Mutating a minibinder against a DUF4332 domain-containing protein

The site on this DUF4332 domain-containing protein poses a problem of mixed chemistry. Its helices display alanine, leucine and valine beside glutamate, lysine and arginine, so a binder has to cover nonpolar surface while leaving nearby charges with a partner or with access to water. The structures and binding effects described here are computed predictions, and none has been measured.

Target sequence: MASYSIVAIEGIGAVFAEKLKAAGVTTTEKLLERGKDPKGRKELALVSGVDEARILKWTNMADLMRIKGIAEEYSELLEAAGVDTVKELRNRKPANLTKALADVNEKRKLVRALPPESVVTGWIEQAKSLPPMMTY

Starting minibinder, 82 residues: QEEEEEEDEESEEELKHYIEAAERLSEKSEEELASYAEDFQEAIIKIYIRAIRAARKNGDIKLANFFRDRLRKFLAALARLQ

Modelled complex:
């Protein structure tokens, strides 16, 4: 499983990274392991002092980052287009998502290069084949 | 992985962070904390140890003793669950 520093997730700056580090969470792999279910998210929130809503949001991003080609460059774009979990990604039609990403990026300018439909198709195929990890 | 990083004294921000974290943990029973994932149990131990040290550096011996008692009870709770 690809693992990145947690600061690769948009919104995790130095203050939040330090709080997560004190709870033993410094990578997206560990964040997903600890935050994948409601019990783990409550425990992480208590130990780290980070609120559950942020933990859930960032854990969903870590889950998305398991998909090759998304990483930090496209995770924020996907969230802005309404795709903030692997489950949501697997249920989107590639052409519709490709257009939604273009529409969002026109307004927000989140990425320099939009993913072509073939790349988006590949992400959706990966989302369908990945073992599910998140529960709510 | 242990980070005693160094060496020099921890910054005042770090000391406050560990005291605040230990206070937050102290709102829960030791038995509840002992039921957490093992990685969190290890983090809880480190947090209390650093918070005890920070409270002593601040001259707040009552708080340091409170955290020490909490840590002792937490370790006892962990031992009962084995």
């Amino acid at each position: 499983m690809a693992s990145y520093s947690i600061v690769a997730i948009e919104g995790i700056g130095a203050v939040f990274a330090e709080k997560l580090k004190a709870a033993g969470v410094t990578t997206t792999e560990k964040l997903l392991e600890r935050g994948k279910d409601p019990k783990g998210r409550k425990e992480l929130a208590l130990v780290s002092g980070v609120d559950e809503a942020r933990i859930l949001k960032w854990t969903n991003m870590a889950d998305l980052m398991r998909i090759k080609g998304i990483a930090e460059e496209y995770s924020e774009l996907l969230e802005a287009a309404g795709v903030d979990t692997v489950k949501e990604l697997r249920n989107r039609k590639p052409a519709n998502l490709t257009k939604a990403l273009a529409d969002v990026n026109e307004k927000r300018k989140l990425v320099r290069a939009l993913p072509p439909e073939s790349v988006v198709t590949g992400w959706i195929e990966q989302a369908k084949s990945l073992p599910p990890m998140m529960t709510y | 992985q242990e980070e005693e990083e160094e060496e020099d004294e921890e910054s005042e921000e770090e000391l406050k962070h560990y005291i605040e974290a230990a206070e937050r943990l102290s709102e829960k029973s030791e038995e509840e904390l002992a039921s957490y994932a093992e990685d969190f149990q290890e983090a809880i131990i480190k947090i209390y140890i650093r918070a005890i040290r920070a409270a002593r550096k601040n001259g707040d011996i009552k708080l340091a003793n409170f955290f020490r008692d909490r840590l002792r009870k937490f370790l006892a709770a962990l031992a009962r669950l084995q």

In the starting model, binder Arg24 and Leu25 in helix 2, with loop residues Lys28 and Tyr36, gather around target Leu46 and Val47. Binder Ala37, also in a loop, meets target Arg34 and Glu43, and binder helix 4 contributes Asp39, Phe40, Ala43 and Ile44. Each trial mutates the best design so far, called the template, and is compared with it.

Trial 1. E3D, in binder helix 1, leaves predicted binding essentially unchanged. Neither glutamate nor the shorter aspartate makes a lasting contact with the target, and the charge is the same. The starting design remains the template.

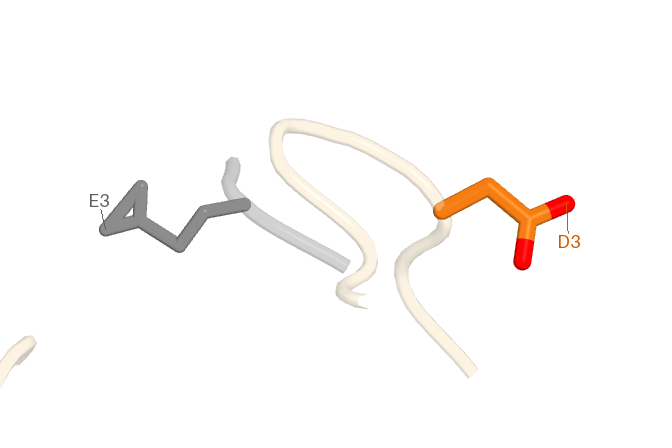
E3D has no target residue near enough to draw; close-ups show the old side chain in gray, the new one in orange and target residues in blue. Here and below, any dashes link polar atoms that lie close in one sampled model; the discussion ignores those that don't recur across predictions.

Trial 2. L25K, in helix 2, is predicted to diminish binding greatly. Binder Leu25 rests against target Leu46 and Val47, whereas the lysine variant cannot be placed reliably on the target. A charged amine is probably costly beside these nonpolar side chains, and leucine stays.

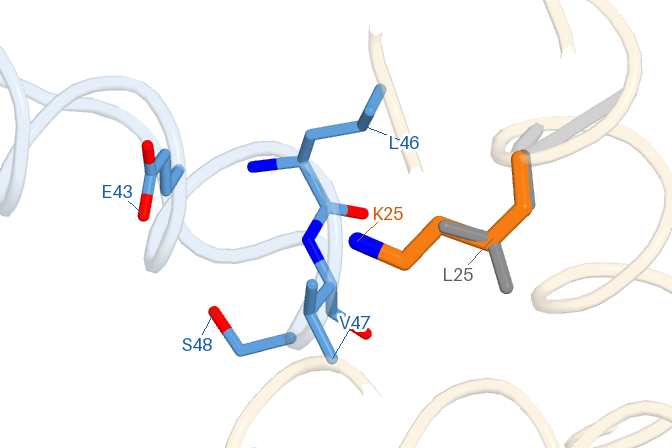
L25K, laid onto the template's pose, with target Glu43, Leu46, Val47 and Ser48.

Trial 3. A37G, in the loop before helix 4, gives a much poorer predicted binder and is dropped. Binder Ala37 touches target Arg34 and hydrogen-bonds through its backbone to target Glu43, but glycine holds neither contact. Binder Arg24 and Ile44 also lose packing, although binder Tyr18 reaches target Ala22. Glycine may make the loop too flexible to keep its backbone in position.

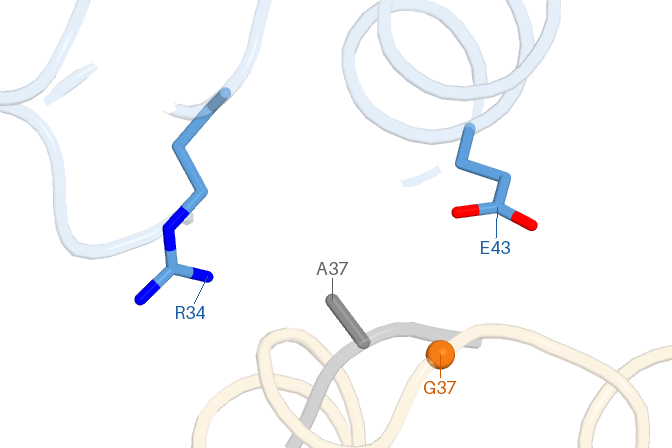
A37G with target Arg34 and Glu43.

Trial 4. Y36N, in the same loop, sharply reduces predicted binding. Binder Tyr36 lies across target Glu43, Leu46 and Val47, while the asparagine variant has no dependable binding geometry. A small polar amide presumably cannot replace the broad surface of the ring, so tyrosine is retained.

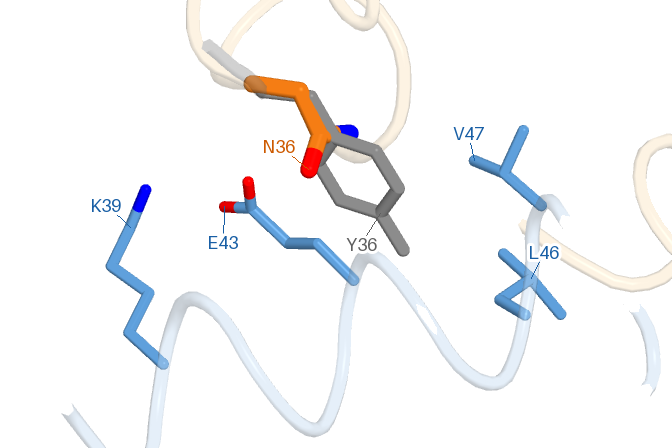
Y36N, laid onto the template's pose, with target Lys39, Glu43, Leu46 and Val47.

Trial 5. R24Y, in helix 2, is expected to make a weaker binder and is not kept. Binder Arg24 packs against target Leu46 and hydrogen-bonds to the backbone of Leu46 and Val47. Tyrosine touches both residues and bonds to target Glu43 instead, and the binder shifts. Binder His17 gains contacts with target Val47 and Ser48, but binder Leu25, Lys28 and Tyr36 all leave target Leu46. The new contacts apparently do not repay those losses.

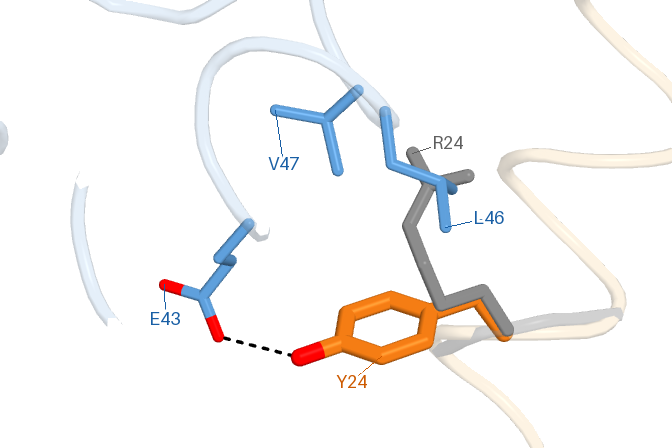
R24Y, with the old binder laid onto the new pose, beside target Glu43, Leu46 and Val47.

Trial 6. D39Y, in helix 4, reduces predicted binding. Tyrosine keeps the packing against target Arg34 but lacks the aspartate's salt bridges to target Lys30 and Arg34. Binder Ala37 loses its backbone bond, and binder Tyr36 and Ile44 leave target Val47, while binder Tyr18 gains target Ala22. The cost could lie in accommodating a bulky ring as much as in losing the charge. Aspartate stays.

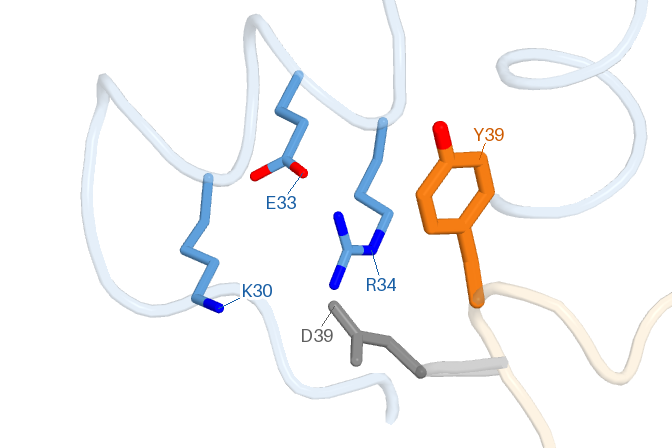
D39Y with target Lys30, Glu33 and Arg34.

Trial 7. L25M has no appreciable effect on predicted binding. Methionine only grazes target Leu46, where leucine sits against both Leu46 and Val47. A flexible, uncharged chain seems acceptable at this helix 2 position even with lighter contact. The template keeps leucine.

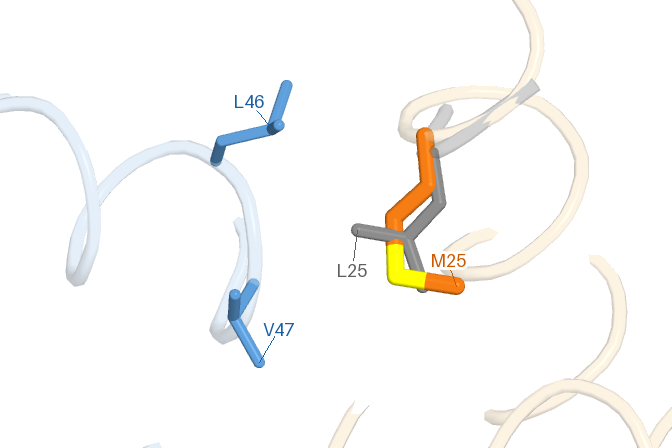
L25M with target Leu46 and Val47.

Trial 8. S35W, in helix 3, is expected to give a far weaker binder and is set aside. Binder Ser35 just brushes target Lys39 and Glu43, and with tryptophan the model finds no trustworthy arrangement of the complex. The large indole may not fit at this edge, though there are no reliable new contacts to confirm it.

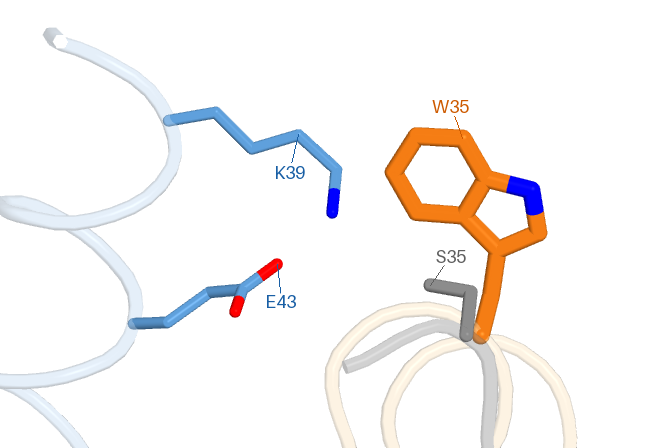
S35W, laid onto the template's pose, with target Lys39 and Glu43.

Trial 9. L25Y is predicted to diminish binding severely. The template's leucine contacts target Leu46 and Val47, but the placement of the tyrosine variant is uncertain. Taken with lysine and methionine, this suggests that binder position 25 suits a nonpolar chain and tolerates neither a charge nor a rigid phenol ring. Leucine again stays.

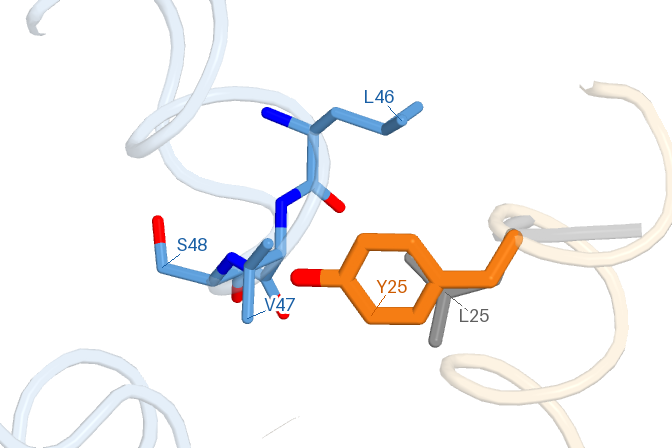
L25Y, laid onto the template's pose, with target Leu46, Val47 and Ser48.

Trial 10. A43I, in helix 4, yields a poorer predicted binder and is not carried forward. Both side chains touch target Ala23, but with isoleucine, binder Arg24 loses its packing against target Leu46 and binder Leu25 leaves target Val47. The branched side chain may wedge apart surfaces that alanine lets close.

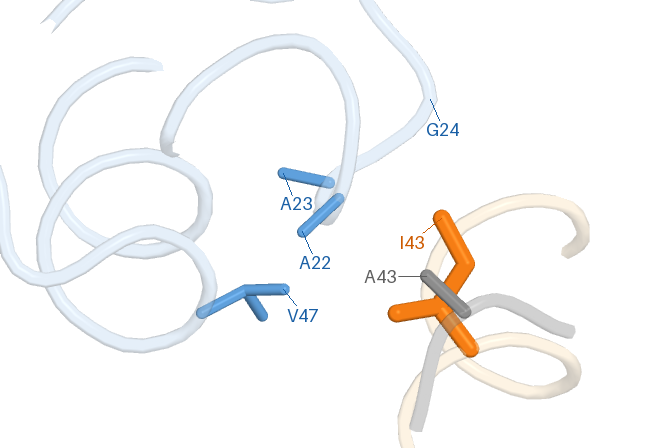
A43I with target Ala22, Ala23, Gly24 and Val47.

Trial 11. F40T, in helix 4, is predicted to boost binding. Binder Phe40 contacts target Arg34, Glu43, Leu44 and Val47, whereas threonine touches only Glu43 and hydrogen-bonds to it. Binder Tyr18 now meets target Ala22, and binder Ile47 meets target Val47. In exchange, binder Leu25 and Tyr36 leave that valine, and binder Asp39 loses its salt bridge to target Arg34. A hydroxyl is plausibly a better neighbor for the carboxylate than a phenyl ring, though the repacking may also contribute. This variant becomes the template.

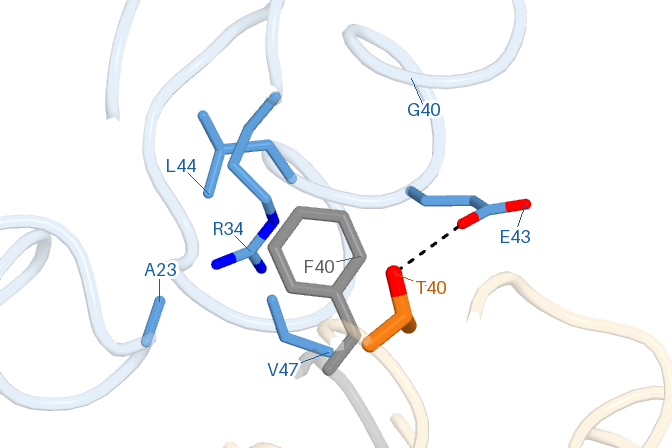
F40T with target Ala23, Arg34, Glu43, Leu44 and Val47.

Trial 12. I47V, further along helix 4, leaves predicted binding about level. Binder Ile47 rests on target Val47, while the shorter valine only skims target Ala22 and Val47. Close packing here therefore seems to matter little, and isoleucine is retained.

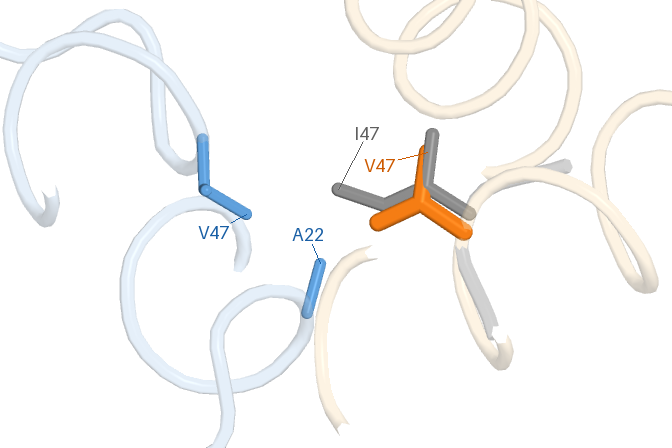
I47V with target Ala22 and Val47.

Trial 13. R24E makes a much poorer predicted binder. Binder Arg24 lies against target Leu46 and bonds to its backbone, while the glutamate variant settles into no convincing pose. Glutamate cannot donate a hydrogen bond to a backbone carbonyl, and tyrosine also fails to make this bond in trial 5, which suggests that arginine's reach and donor groups matter. Arginine stays.

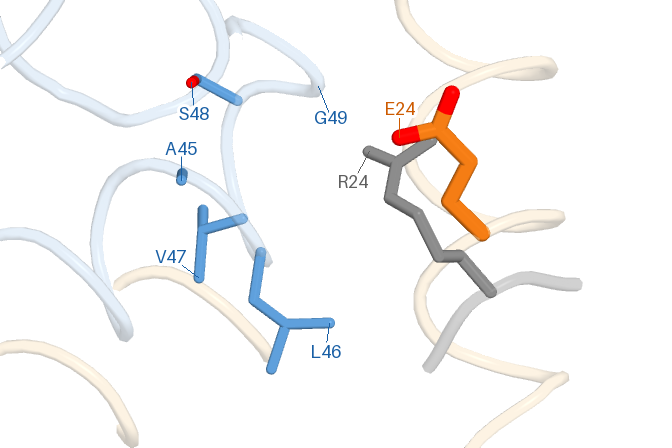
R24E with target Ala45, Leu46, Val47, Ser48 and Gly49.

Trial 14. E14M, in helix 2, improves predicted binding. Binder Glu14 puts a negative charge near target Glu18, whereas methionine packs against that residue. The gain probably comes from relieving repulsion, adding nonpolar contact, or both. E14M joins F40T in the template.

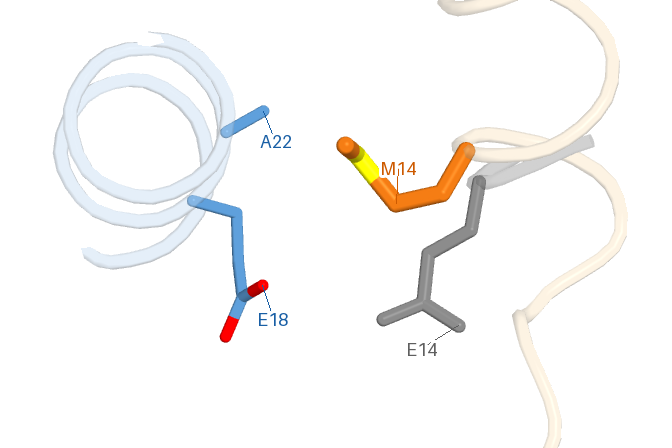
E14M with target Glu18 and Ala22.

Trial 15. T40F, which restores the original helix 4 residue, reduces predicted binding. The ring recovers its broad packing, and binder Asp39 regains its salt bridge to target Arg34. However, target Glu43 loses its hydrogen bonds to binder Thr40 and Ala37, and binder Tyr18 and Ala43 lose packing. As in trial 11, satisfying the carboxylate appears to count for more than wider contact. Threonine is kept.

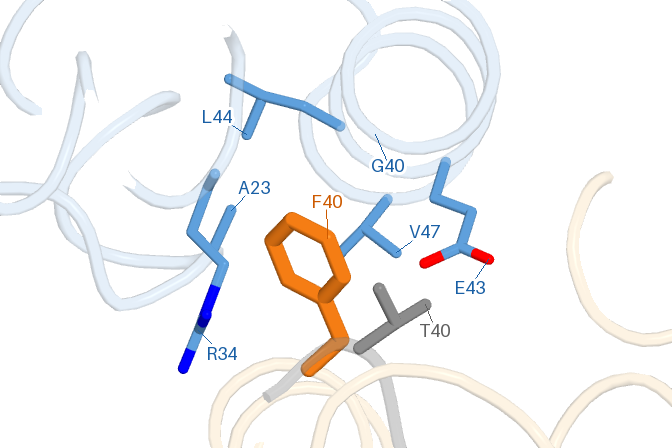
T40F with target Ala23, Arg34, Glu43, Leu44 and Val47.

Trial 16. With Y36F, predicted binding is effectively unchanged. Both rings lie against target Glu43 and Leu46, so the hydroxyl looks dispensable. Together with the asparagine result, this points to the ring as the useful part of this loop residue. The template keeps tyrosine.

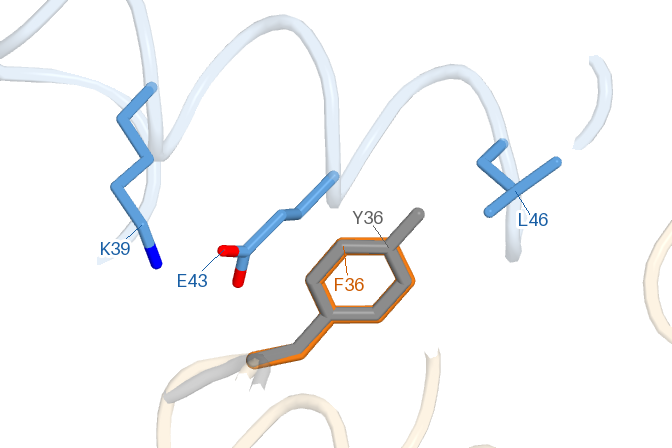
Y36F with target Lys39, Glu43 and Leu46.

Trial 17. A37R gives a comparable predicted binder, and alanine stays. Arginine preserves the loop's backbone bond to target Glu43, adds a salt bridge to target Asp37 and touches target Lys39. These additions bring no evident benefit. The backbone bond, which alanine and arginine share and glycine loses, is probably the more important feature.

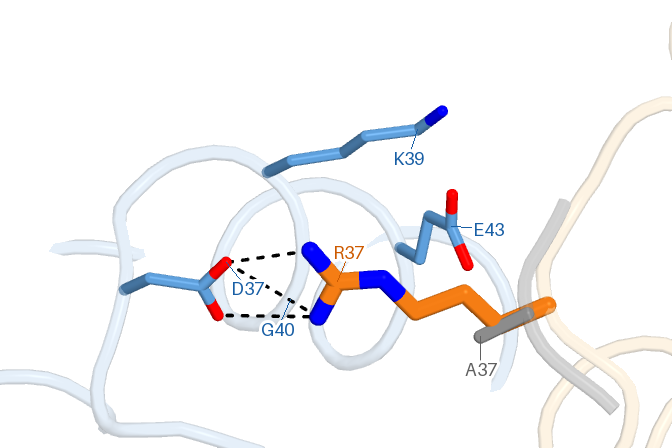
A37R with target Asp37, Lys39, Gly40 and Glu43.

Trial 18. D39P is predicted neither to boost nor to diminish binding, and is not adopted. Proline still touches target Arg34, giving up both the salt bridge to target Lys30 and a likely repulsion from target Glu33. Binder Met14, His17 and Lys46 gain contacts with target Lys19, Ser48 and Ala22, respectively. These effects may cancel, so a charge at this helix 4 position seems unnecessary in the current template.

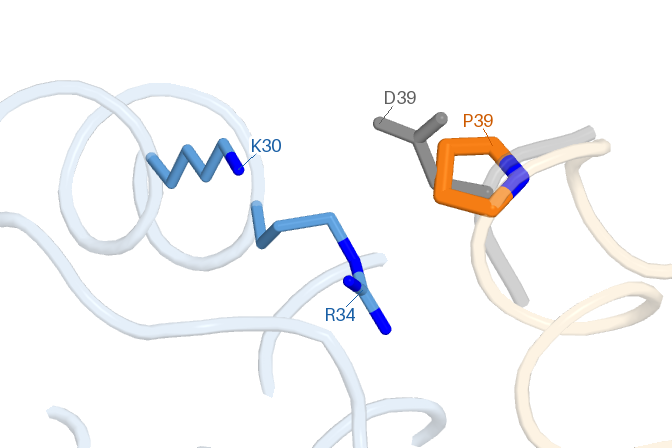
D39P with target Lys30 and Arg34.

Trial 19. Y18F, in helix 2, leaves predicted binding much the same. Either ring covers target Ala22, whose methyl group presumably has no use for a hydroxyl. Tyrosine is retained.

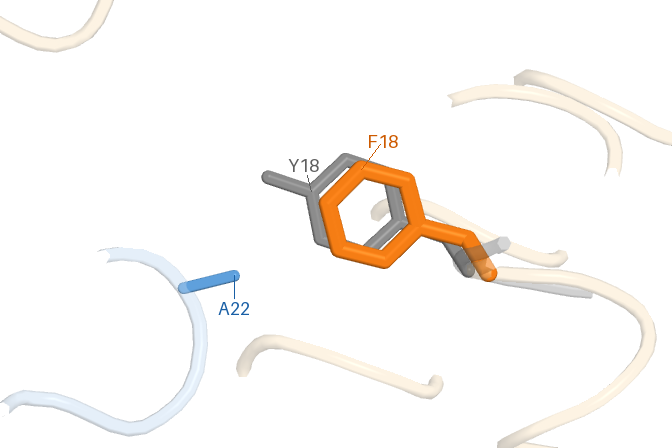
Y18F with target Ala22.

The best design overall is E14M/F40T. It is expected to be a much stronger binder than the starting design, and its interface is modelled with confidence.

Final sequence: QEEEEEEDEESEEMLKHYIEAAERLSEKSEEELASYAEDTQEAIIKIYIRAIRAARKNGDIKLANFFRDRLRKFLAALARLQ

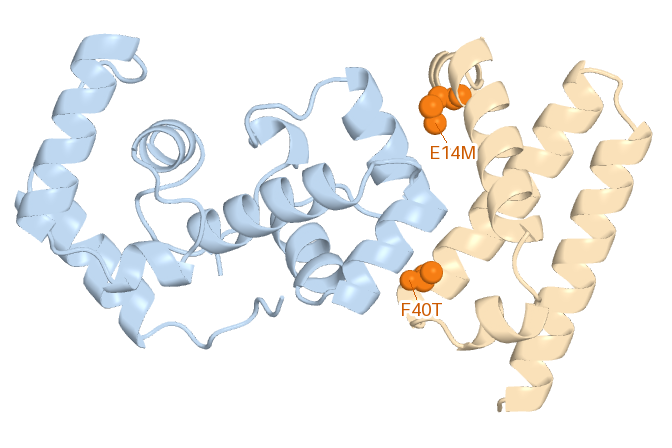
The final complex, with the target in pale blue, the binder in pale orange and the E14M/F40T side chains as orange spheres.

The predictions favor a binder that supplies hydrogen bonds to target Glu43 while enclosing target Leu46. For Glu43, that means threonine in preference to phenylalanine at binder position 40, together with the backbone at position 37, where alanine or arginine serves. Around Leu46, it means binder Arg24 bonding to the target backbone, leucine or methionine at position 25, and tyrosine or phenylalanine at position 36.

Along the target helix bearing Glu18, Ala22 and Ala23, the models prefer uncharged methionine to glutamate at binder position 14, and small alanine to isoleucine at position 43. They accept either tyrosine or phenylalanine at binder position 18, aspartate or proline at 39, and isoleucine or valine at 47.

The binder substitutions to avoid, on these predictions, are glutamate or tyrosine at 24, lysine or tyrosine at 25, tryptophan at 35, asparagine at 36, glycine at 37 and tyrosine at 39. At this site, well-matched polar partners and modest nonpolar packing appear more useful than added bulk.